# Designing a minibinder for a bacterial DUF5131 family protein

Target, a bacterial DUF5131 family protein or possibly one domain of it: MKGRIDYLKKLDAPVRFLSCEPLLEDLGTLDLSDIDWVIVGGESGNRARKVEKDWILNIKSQCDASTGTALFFKQWGTWSADGVKRSAKENGCLLDGKEYHAYPTPRKIKP

Starting minibinder: QNLIVAVVALQLKDGSWYFFTVEFDEDDGLYYVYAKPTSKPLNKIDLDEDDFKKVEEIKVKTEEEADKIFFKMIDEYKKQ

Structure prediction before any mutation:
Amino acid sequence: MKGRIDYLKKLDAPVRFLSCEPLLEDLGTLDLSDIDWVIVGGESGNRARKVEKDWILNIKSQCDASTGTALFFKQWGTWSADGVKRSAKENGCLLDGKEYHAYPTPRKIKP
Amino acid sequence: QNLIVAVVALQLKDGSWYFFTVEFDEDDGLYYVYAKPTSKPLNKIDLDEDDFKKVEEIKVKTEEEADKIFFKMIDEYKKQ
């Protein structure tokens, strides 16, 4: 899993990104250098597994520490930050009152 | 389950974007290499769209084969 991140960094591509959805566990320490974009979100549906805010904050902290890595927090899904099950629309996409919907700037690739 | 999915996004000469990924399917034991188009600019893509149609899908038995195809597919699309 994490070895594929290292592999991705070696590609000469305009955007190299990680999709971490649904987020089902604390992903721990990631090396996000040379990763342009991280998308994260909780699971939706009647059988949705609960997401923990600290898992999202861990990813956000690492994106913040990494130059050029954009964070897109897509949605809470069925379980909100307060631990209450609602529709994904009701739970929304605010993390401590803010939207994190950043997009990467595509890098130029060598012909 | 694929907890972290690594993706490459590439813009073709016509301005369209293609997303390339490798996923492992535990049910059949195969690695799937996908290419999925979008007509929208990268900064306007609706990330809630679940219905991207794959325009290319290749299935192989090993991760090594999948990675080779992944690179080759990206290189081929770069020419377009």
């Amino acid at each position: 899993m994490k070895g594929r991140i290292d592999y991705l960094k070696k590609l000469d591509a305009p955007v190299r990104f990680l999709s971490c959805e649904p987020l089902l566990e604390d992903l721990g320490t990631l090396d996000l250098s040379d990763i342009d974009w991280v998308i994260v979100g909780g699971e939706s549906g009647n059988r949705a597994r609960k997401v923990e805010k600290d898992w999202i904050l861990n990813i956000k902290s690492q994106c913040d520490a990494s130059t050029g890595t954009a964070l897109f927090f897509k949605q809470w899904g069925t379980w909100s930050a307060d631990g209450v099950k609602r529709s994904a629309k009701e739970n929304g996409c605010l993390l401590d009152g803010k939207e994190y919907h950043a997009y990467p700037t595509p890098r130029k690739i060598k012909p | 389950q694929n907890l972290i999915v690594a993706v490459v996004a590439l813009q073709l000469k016509d301005g369209s974007w293609y997303f390339f990924t490798v996923e492992f399917d535990e049910d059949d034991g195969l690695y799937y290499v996908y290419a999925k188009p979008t007509s929208k600019p990268l900064n306007k893509i609706d990330l809630d769209e679940d219905d991207f149609k794959k325009v290319e899908e290749i299935k192989v038995k090993t991760e090594e084969e999948a990675d080779k195809i992944f690179f080759k597919m990206i290189d081929e699309y770069k020419k377009q």

All structures and binding changes here are computed predictions, not measurements.

## The binder's N-terminus and first strand

Q: Binder loop residues Asn2 and Glu26 make no lasting target contact. Is N2H+E26D predicted to enhance affinity, reduce it or be neutral?

A: Affinity-reducing, as modelled, so the starting design remains the reference. His2 only grazes target Met1 and Asp26 touches nothing steadily, leaving the decline unexplained.

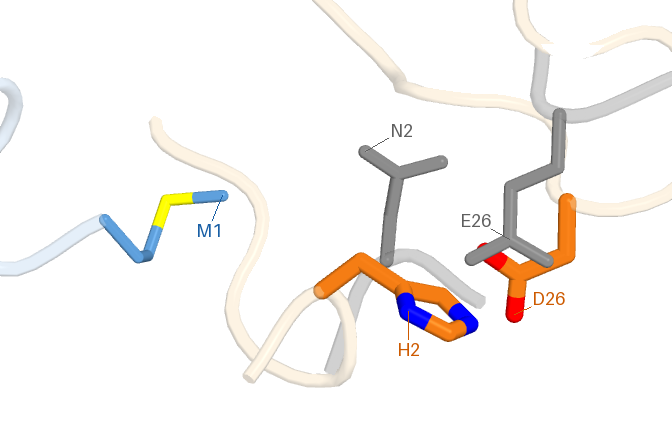
N2H+E26D with target Met1; in close-ups, old side chains are gray, new ones orange and target residues blue. These views use one predicted model apiece and draw its polar contacts as dashes; the text counts only contacts that most of the models share.

Q: Binder Val5 hydrogen-bonds to target Ser19, backbone to backbone. Does V5N+E26D strengthen, weaken or preserve predicted binding?

A: Weakens, by this estimate. Asn5 keeps the bond, but binder Trp17 loses target Val15 and binder Phe70 loses target Leu11. These distant hydrophobic losses may contribute.

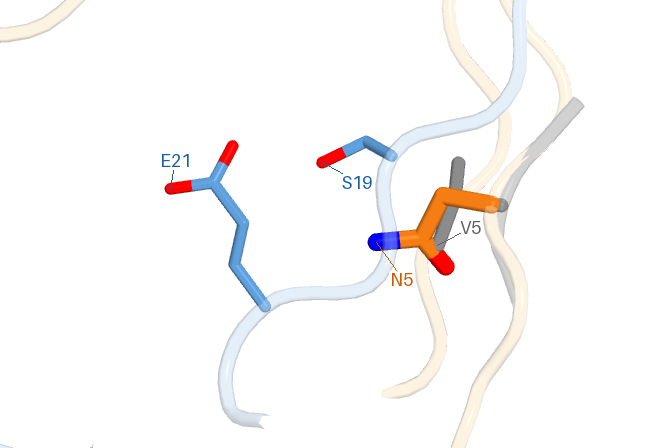
V5N with target Ser19 and Glu21.

Q: Binder helix residue Lys78 bonds to target Asp12's backbone and touches target Ile109. Would V5Y+K78H, also replacing Val5 opposite target Ser19, bind differently from the reference?

A: Yes, more weakly in the prediction. Tyr5 keeps its backbone bond and leans on target Ser19, but His78 merely brushes target Asp12. Shorter histidine probably lacks lysine's reach.

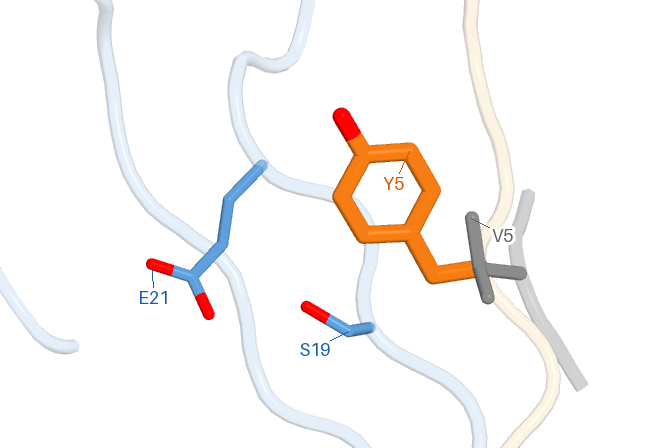
V5Y with target Ser19 and Glu21.

Q: Binder Val8 touches target Ala13, while binder loop residue Leu47 nestles among target Trp37, Ile39, Phe72 and Lys74. What's the binding verdict on V8K+L47F?

A: Unfavorable: much weaker predicted binding. The binder cannot be placed reliably, so its new contacts are unknown. Burying lysine's charge or crowding leucine's pocket could be responsible.

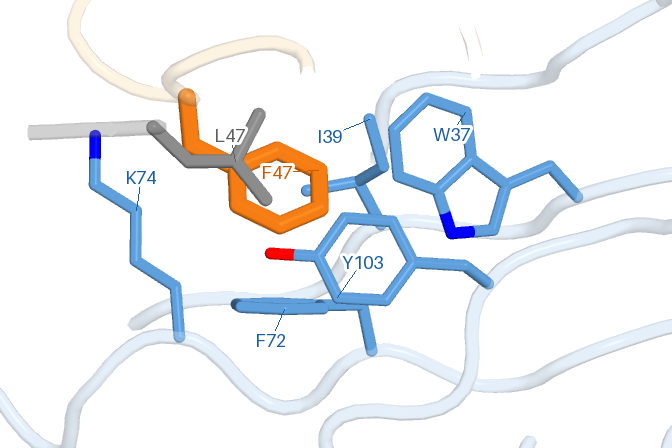
L47F with target Trp37, Ile39, Phe72, Lys74 and Tyr103.

Q: Binder Val7 meets target Phe17 through backbone and side chain, while binder Val5 pairs with target Ser19. Should I expect V5N+V7G to leave binding intact, or change it?

A: Change it for the better, as modelled, and this becomes the reference. Both backbone pairings survive, and binder Val8 gains target Leu8 and Arg16. Removing a side chain may let the strand settle closer, though neither replacement is tested alone.

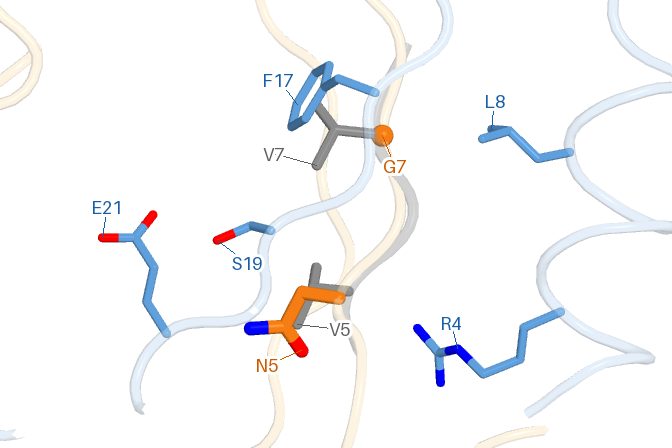
V5N+V7G with target Arg4, Leu8, Phe17, Ser19 and Glu21.

Q: Binder Gly7 pairs with target Phe17, and binder loop residue Asn43 touches target Tyr103. How would you categorise G7V+N43Y?

A: Strongly affinity-reducing in the prediction. Val7 regains side-chain contact with target Phe17 and Tyr43 still meets target Tyr103, but binder Val8 loses target Leu8, Ala13 and Arg16. Valine may displace the strand, though Tyr43 could also contribute.

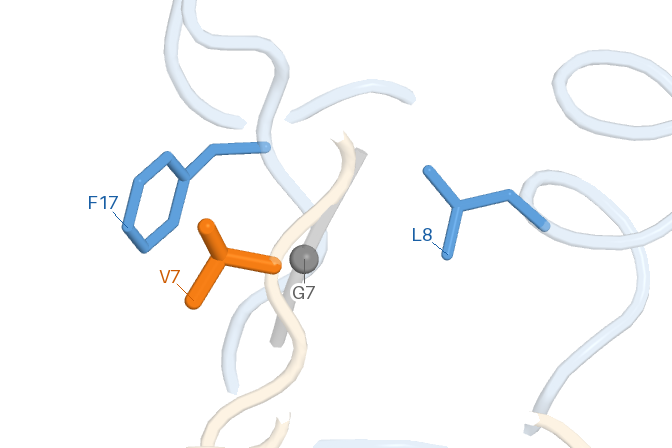
G7V with target Leu8 and Phe17.

## The binder's loops, second strand and helix

Q: Binder Asn2 has no steady partner, and binder loop residue Asp48 lies against target Lys74. What's your best estimate of binding with N2H+D48E?

A: It strengthens, by this estimate, and both replacements enter the reference. His2 finds no steady partner and Glu48 still touches target Lys74. Longer glutamate might suit that positive charge, but the contacts show no clear cause.

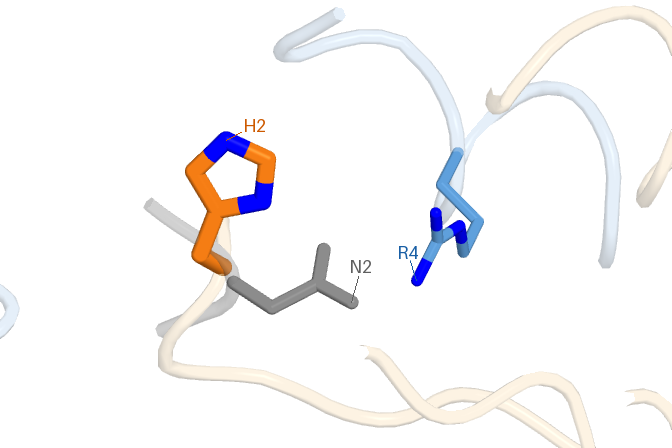
N2H with target Arg4.

Q: Binder strand residue Phe19 rests against target Phe17 and Trp37, and binder helix residue Glu63 salt-bridges target Arg4. Would F19P+E63Q bind any differently?

A: Yes, far more weakly, as computed. Pro19 hardly reaches target Phe17, and neutral Gln63 touches target Arg4 without a salt bridge. Lost aromatic packing, lost charge pairing and a proline-distorted strand are all plausible causes.

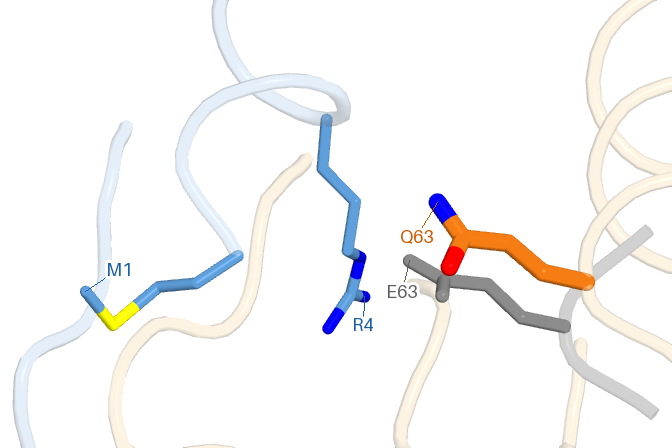
E63Q with target Met1 and Arg4.

## The strand opposite target Phe17

Q: Binder Gly7 offers target Phe17 only its backbone, and binder Glu48 touches target Lys74. What's the verdict on G7H+E48D?

A: Indifferent: no real predicted change, so the reference stays. His7 touches target Phe17 and Leu18 and hydrogen-bonds to target Ser19. Asp48 salt-bridges target Lys74 but sits near the like-charged target Glu21, and binder Val8 loses contacts. Gains and losses may cancel.

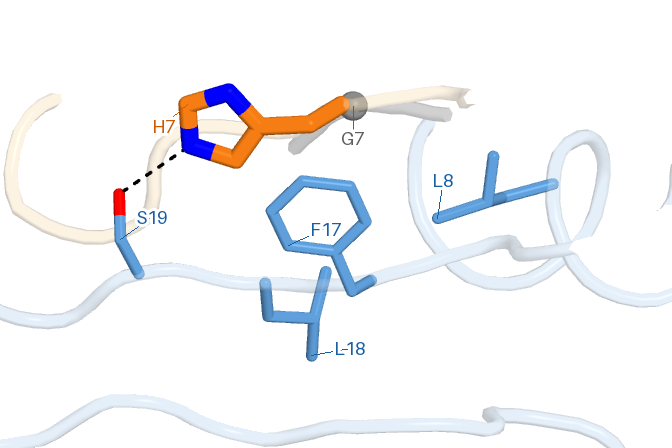
G7H with target Leu8, Phe17, Leu18 and Ser19.

Q: Binder Glu26 salt-bridges target Arg49 in this reference, and binder Gly7 pairs with target Phe17. Should I expect G7M+E26W to leave binding intact?

A: No, the prediction changes greatly for the worse. Met7 touches target Phe17, but Trp26 forfeits the salt bridge and binder Val8 loses target Leu8 and Arg16. Lost charge and added bulk may both matter.

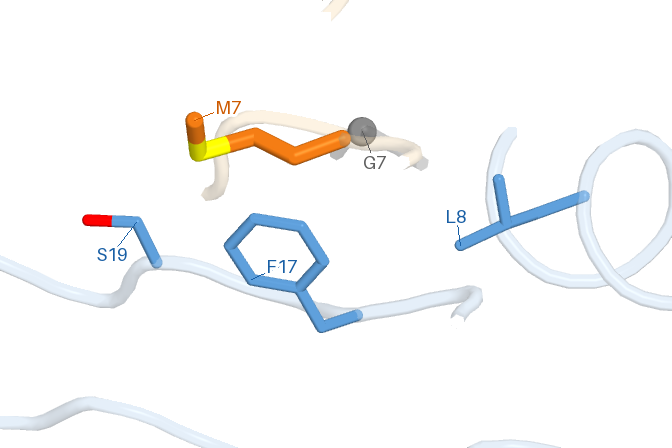
G7M with target Leu8, Phe17 and Ser19.

Q: Binder Gln1 has no stable contact, and binder Gly7 bonds to target Phe17's backbone. How would you categorise Q1W+G7W?

A: Predicted to be strongly affinity-reducing. Trp1 only skims target Met1, while Trp7 lies against target Phe17 and binder Val8 again loses contacts. Like valine and methionine, tryptophan may intrude without histidine's compensating bond to target Ser19.

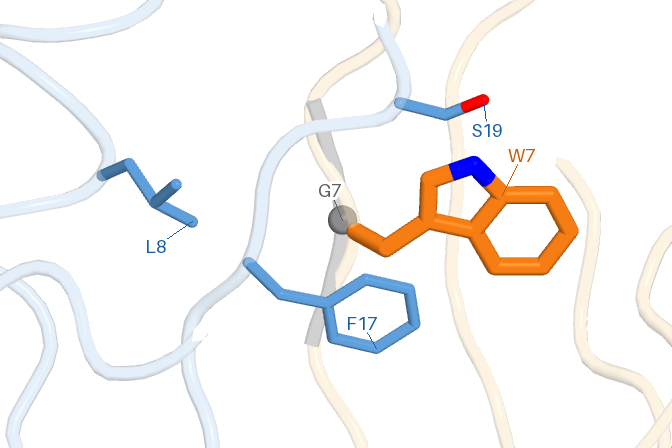
G7W with target Leu8, Phe17 and Ser19.

## The binder's sheet and its flanking contacts

Q: Binder Val22, in the second strand, touches target Arg4, while binder loop residue Asp27 has no steady partner. Does V22K+D27K strengthen, weaken or preserve binding?

A: Strengthens, by this estimate, giving a new reference. Lys22 and binder Phe70 both gain target Tyr7, while Lys27 makes no lasting contact. Lysine's long hydrocarbon stem may suit the tyrosine ring enough to offset repulsion from nearby target Arg4, though the replacements' effects cannot be separated.

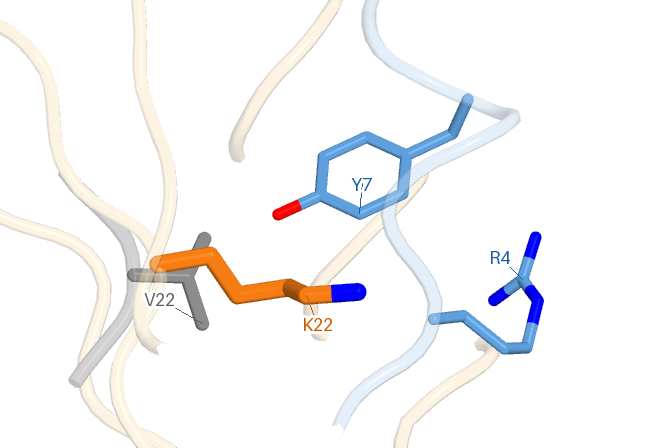
V22K with target Arg4 and Tyr7.

Q: Binder Ala6 touches target Leu8, and binder Ala9 pairs backbones with target Val15. Would A6V+A9P bind differently from the reference?

A: Yes, much more weakly in the prediction. Val6 adds contact with target Leu18, and Pro9 touches target Pro14 and Val15, but the backbone bond at position 9 disappears. Proline has no amide hydrogen to donate, which probably interrupts strand pairing.

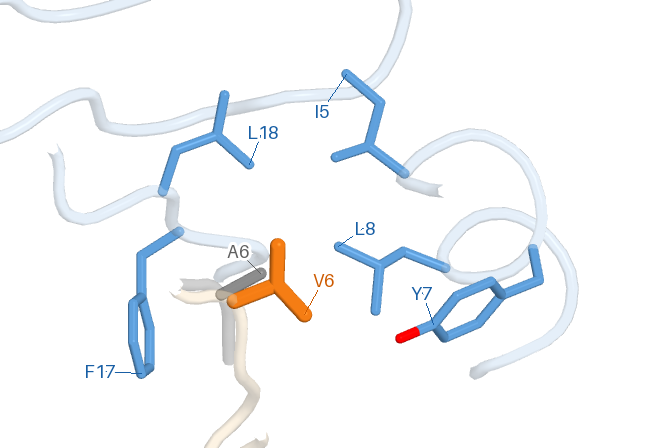
A6V with target Ile5, Tyr7, Leu8, Phe17 and Leu18.

Q: Binder Leu3 rests on target Leu24, Glu25 and Leu27, and binder Glu26 salt-bridges target Arg49. What's the verdict on L3G+E26D?

A: Indifferent: predicted binding is about the same, and the reference stands. Gly3 makes only glancing contacts, but Asp26 keeps the salt bridge. New bonds from binder Asn5 to target Glu21's backbone and from binder Lys27 to target Glu43 may compensate for the missing leucine.

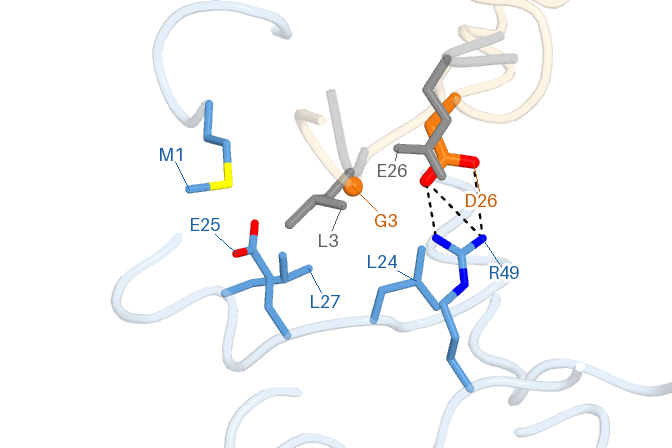
L3G+E26D with target Met1, Leu24, Glu25, Leu27 and Arg49.

Q: Binder Ala9 bonds to target Val15's backbone, while binder loop residue Asp46 has no regular partner. Should I expect A9P+D46N to change binding?

A: Yes, much for the worse, as modelled. Asn46 likewise has no partner, and Pro9 touches target Val15 without the hydrogen bond, making proline the likelier cause.

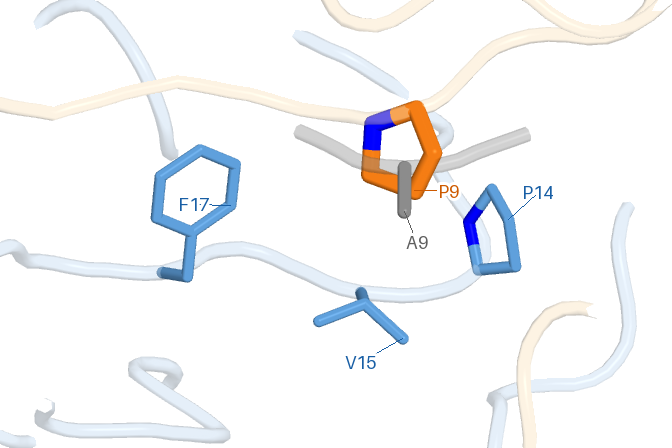
A9P with target Pro14, Val15 and Phe17.

Q: Binder Tyr34, in the third strand, makes no steady target contact. How would you categorise A9P+Y34L, which also replaces Ala9 opposite target Val15?

A: Strongly affinity-reducing, as computed. Leu34 gains no contact, and Pro9 touches target Val15 and Phe17 but again lacks the backbone bond. Similar declines with different accompanying replacements implicate proline.

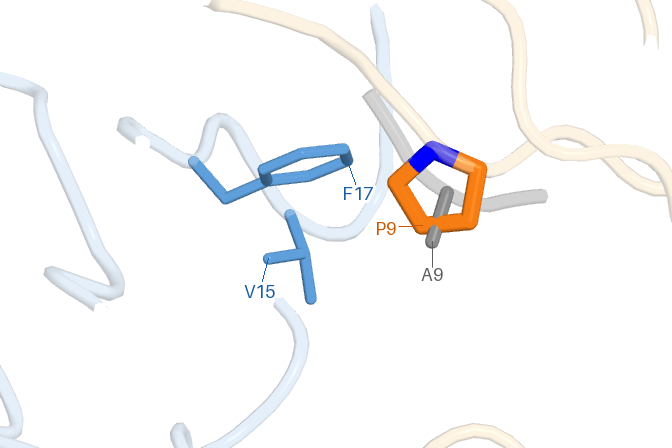
A9P with target Val15 and Phe17.

Q: Binder Glu48 salt-bridges target Lys74 in this reference, and binder helix residue Phe70 covers target Tyr7, Leu8 and Leu11. What's your best estimate for E48A+F70Y?

A: Binding weakens greatly, by this estimate. Ala48 scarcely reaches target Lys74, Tyr70 retains only target Leu11, and binder Asp67 loses its salt bridge to target Arg4. Both the missing charge and a hydroxyl on a hydrophobic patch could be costly.

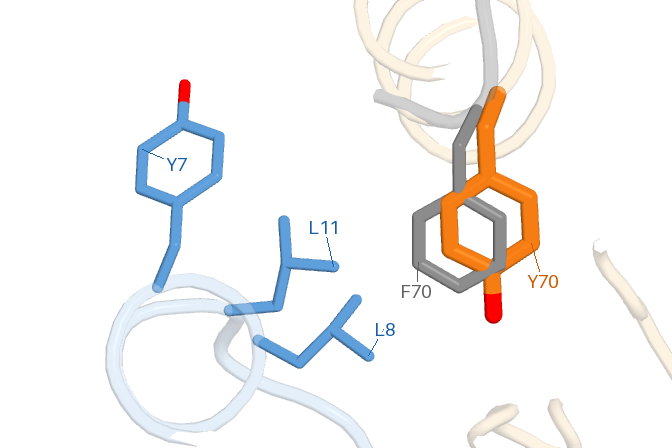
F70Y with target Tyr7, Leu8 and Leu11.

Q: Binder Asn5 and Gly7 pair backbones with target Ser19 and Phe17, respectively. Would N5G+G7H bind any differently?

A: Yes, more weakly in the prediction. Both pairings persist and His7 again bonds to target Ser19, but binder residues 2 to 4 lose contacts. Since histidine was tolerated in an earlier step, flexible Gly5 may be loosening the strand.

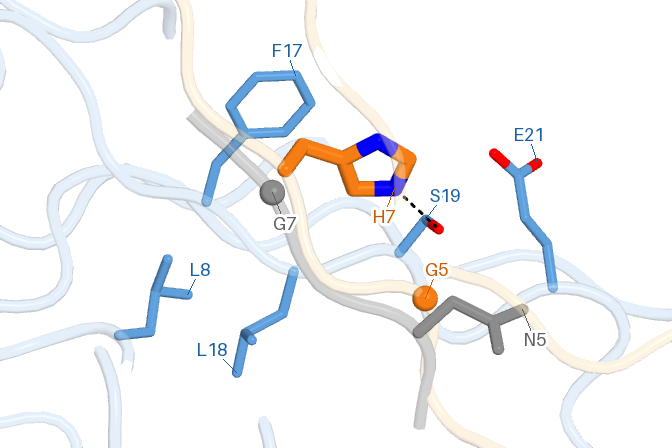
N5G+G7H with target Leu8, Phe17, Leu18, Ser19 and Glu21.

Q: Binder Trp17, in the second strand, lies against target Pro14 and Pro106, and binder Asn5 pairs with target Ser19. What's the verdict on N5L+W17I?

A: Unfavorable: weaker predicted binding. Leu5 keeps the pairing and touches target Arg4, but Ile17 has no lasting contact. Isoleucine probably cannot cover the prolines as a broad aromatic ring does.

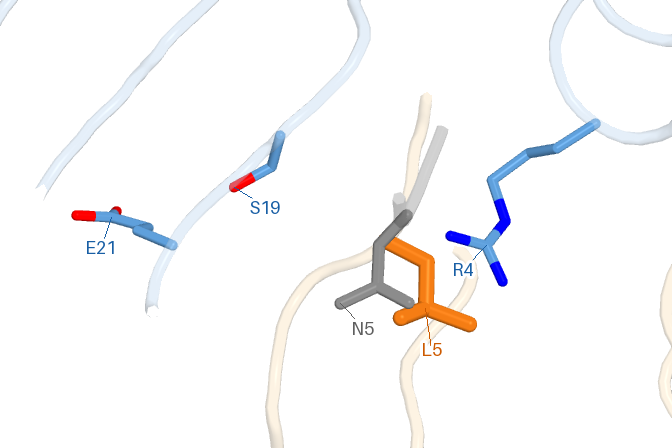
N5L with target Arg4, Ser19 and Glu21.

## What this target wants from a binder

The best design is the reference established by V22K+D27K, carrying N2H+V5N+V7G+V22K+D27K+D48E. Its modelled interface is confident, and it is predicted to bind far better than the start.

Final minibinder: QHLINAGVALQLKDGSWYFFTKEFDEKDGLYYVYAKPTSKPLNKIDLEEDDFKKVEEIKVKTEEEADKIFFKMIDEYKKQ

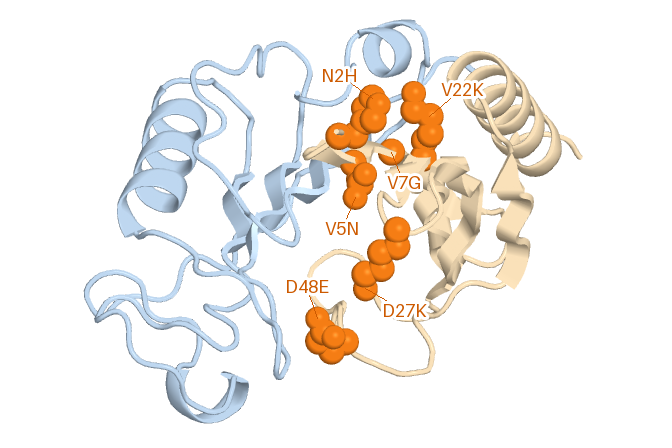
The final complex, with the target pale blue, the binder pale orange and side chains that differ from the start as orange spheres.

The predictions favor an unbroken strand pairing binder positions 5, 7 and 9 with target Ser19, Phe17 and Val15. The best design uses asparagine, glycine and alanine there, and histidine can be tolerated at 7.

Around that strand, they favor hydrophobic binder side chains: Val8 near target Ala13, Trp17 against the target's prolines, Phe19 on target Phe17 and Trp37, Leu47 in the pocket by target Ile39 and Phe72, and Phe70 over target Tyr7, Leu8 and Leu11. Binder Leu3 appears more dispensable.

Acidic binder residues suit the target's positive charges: position 26 for Arg49, 48 for Lys74, and 63 and 67 for Arg4. Long-reaching binder lysines at 22 and 78 meet target Tyr7 and Asp12's backbone, respectively.

Because replacements come in pairs, these individual preferences are inferences. The predictions argue most consistently against proline at binder position 9, hydrophobic bulk at 7, and removing the acids that face the target's positive charges.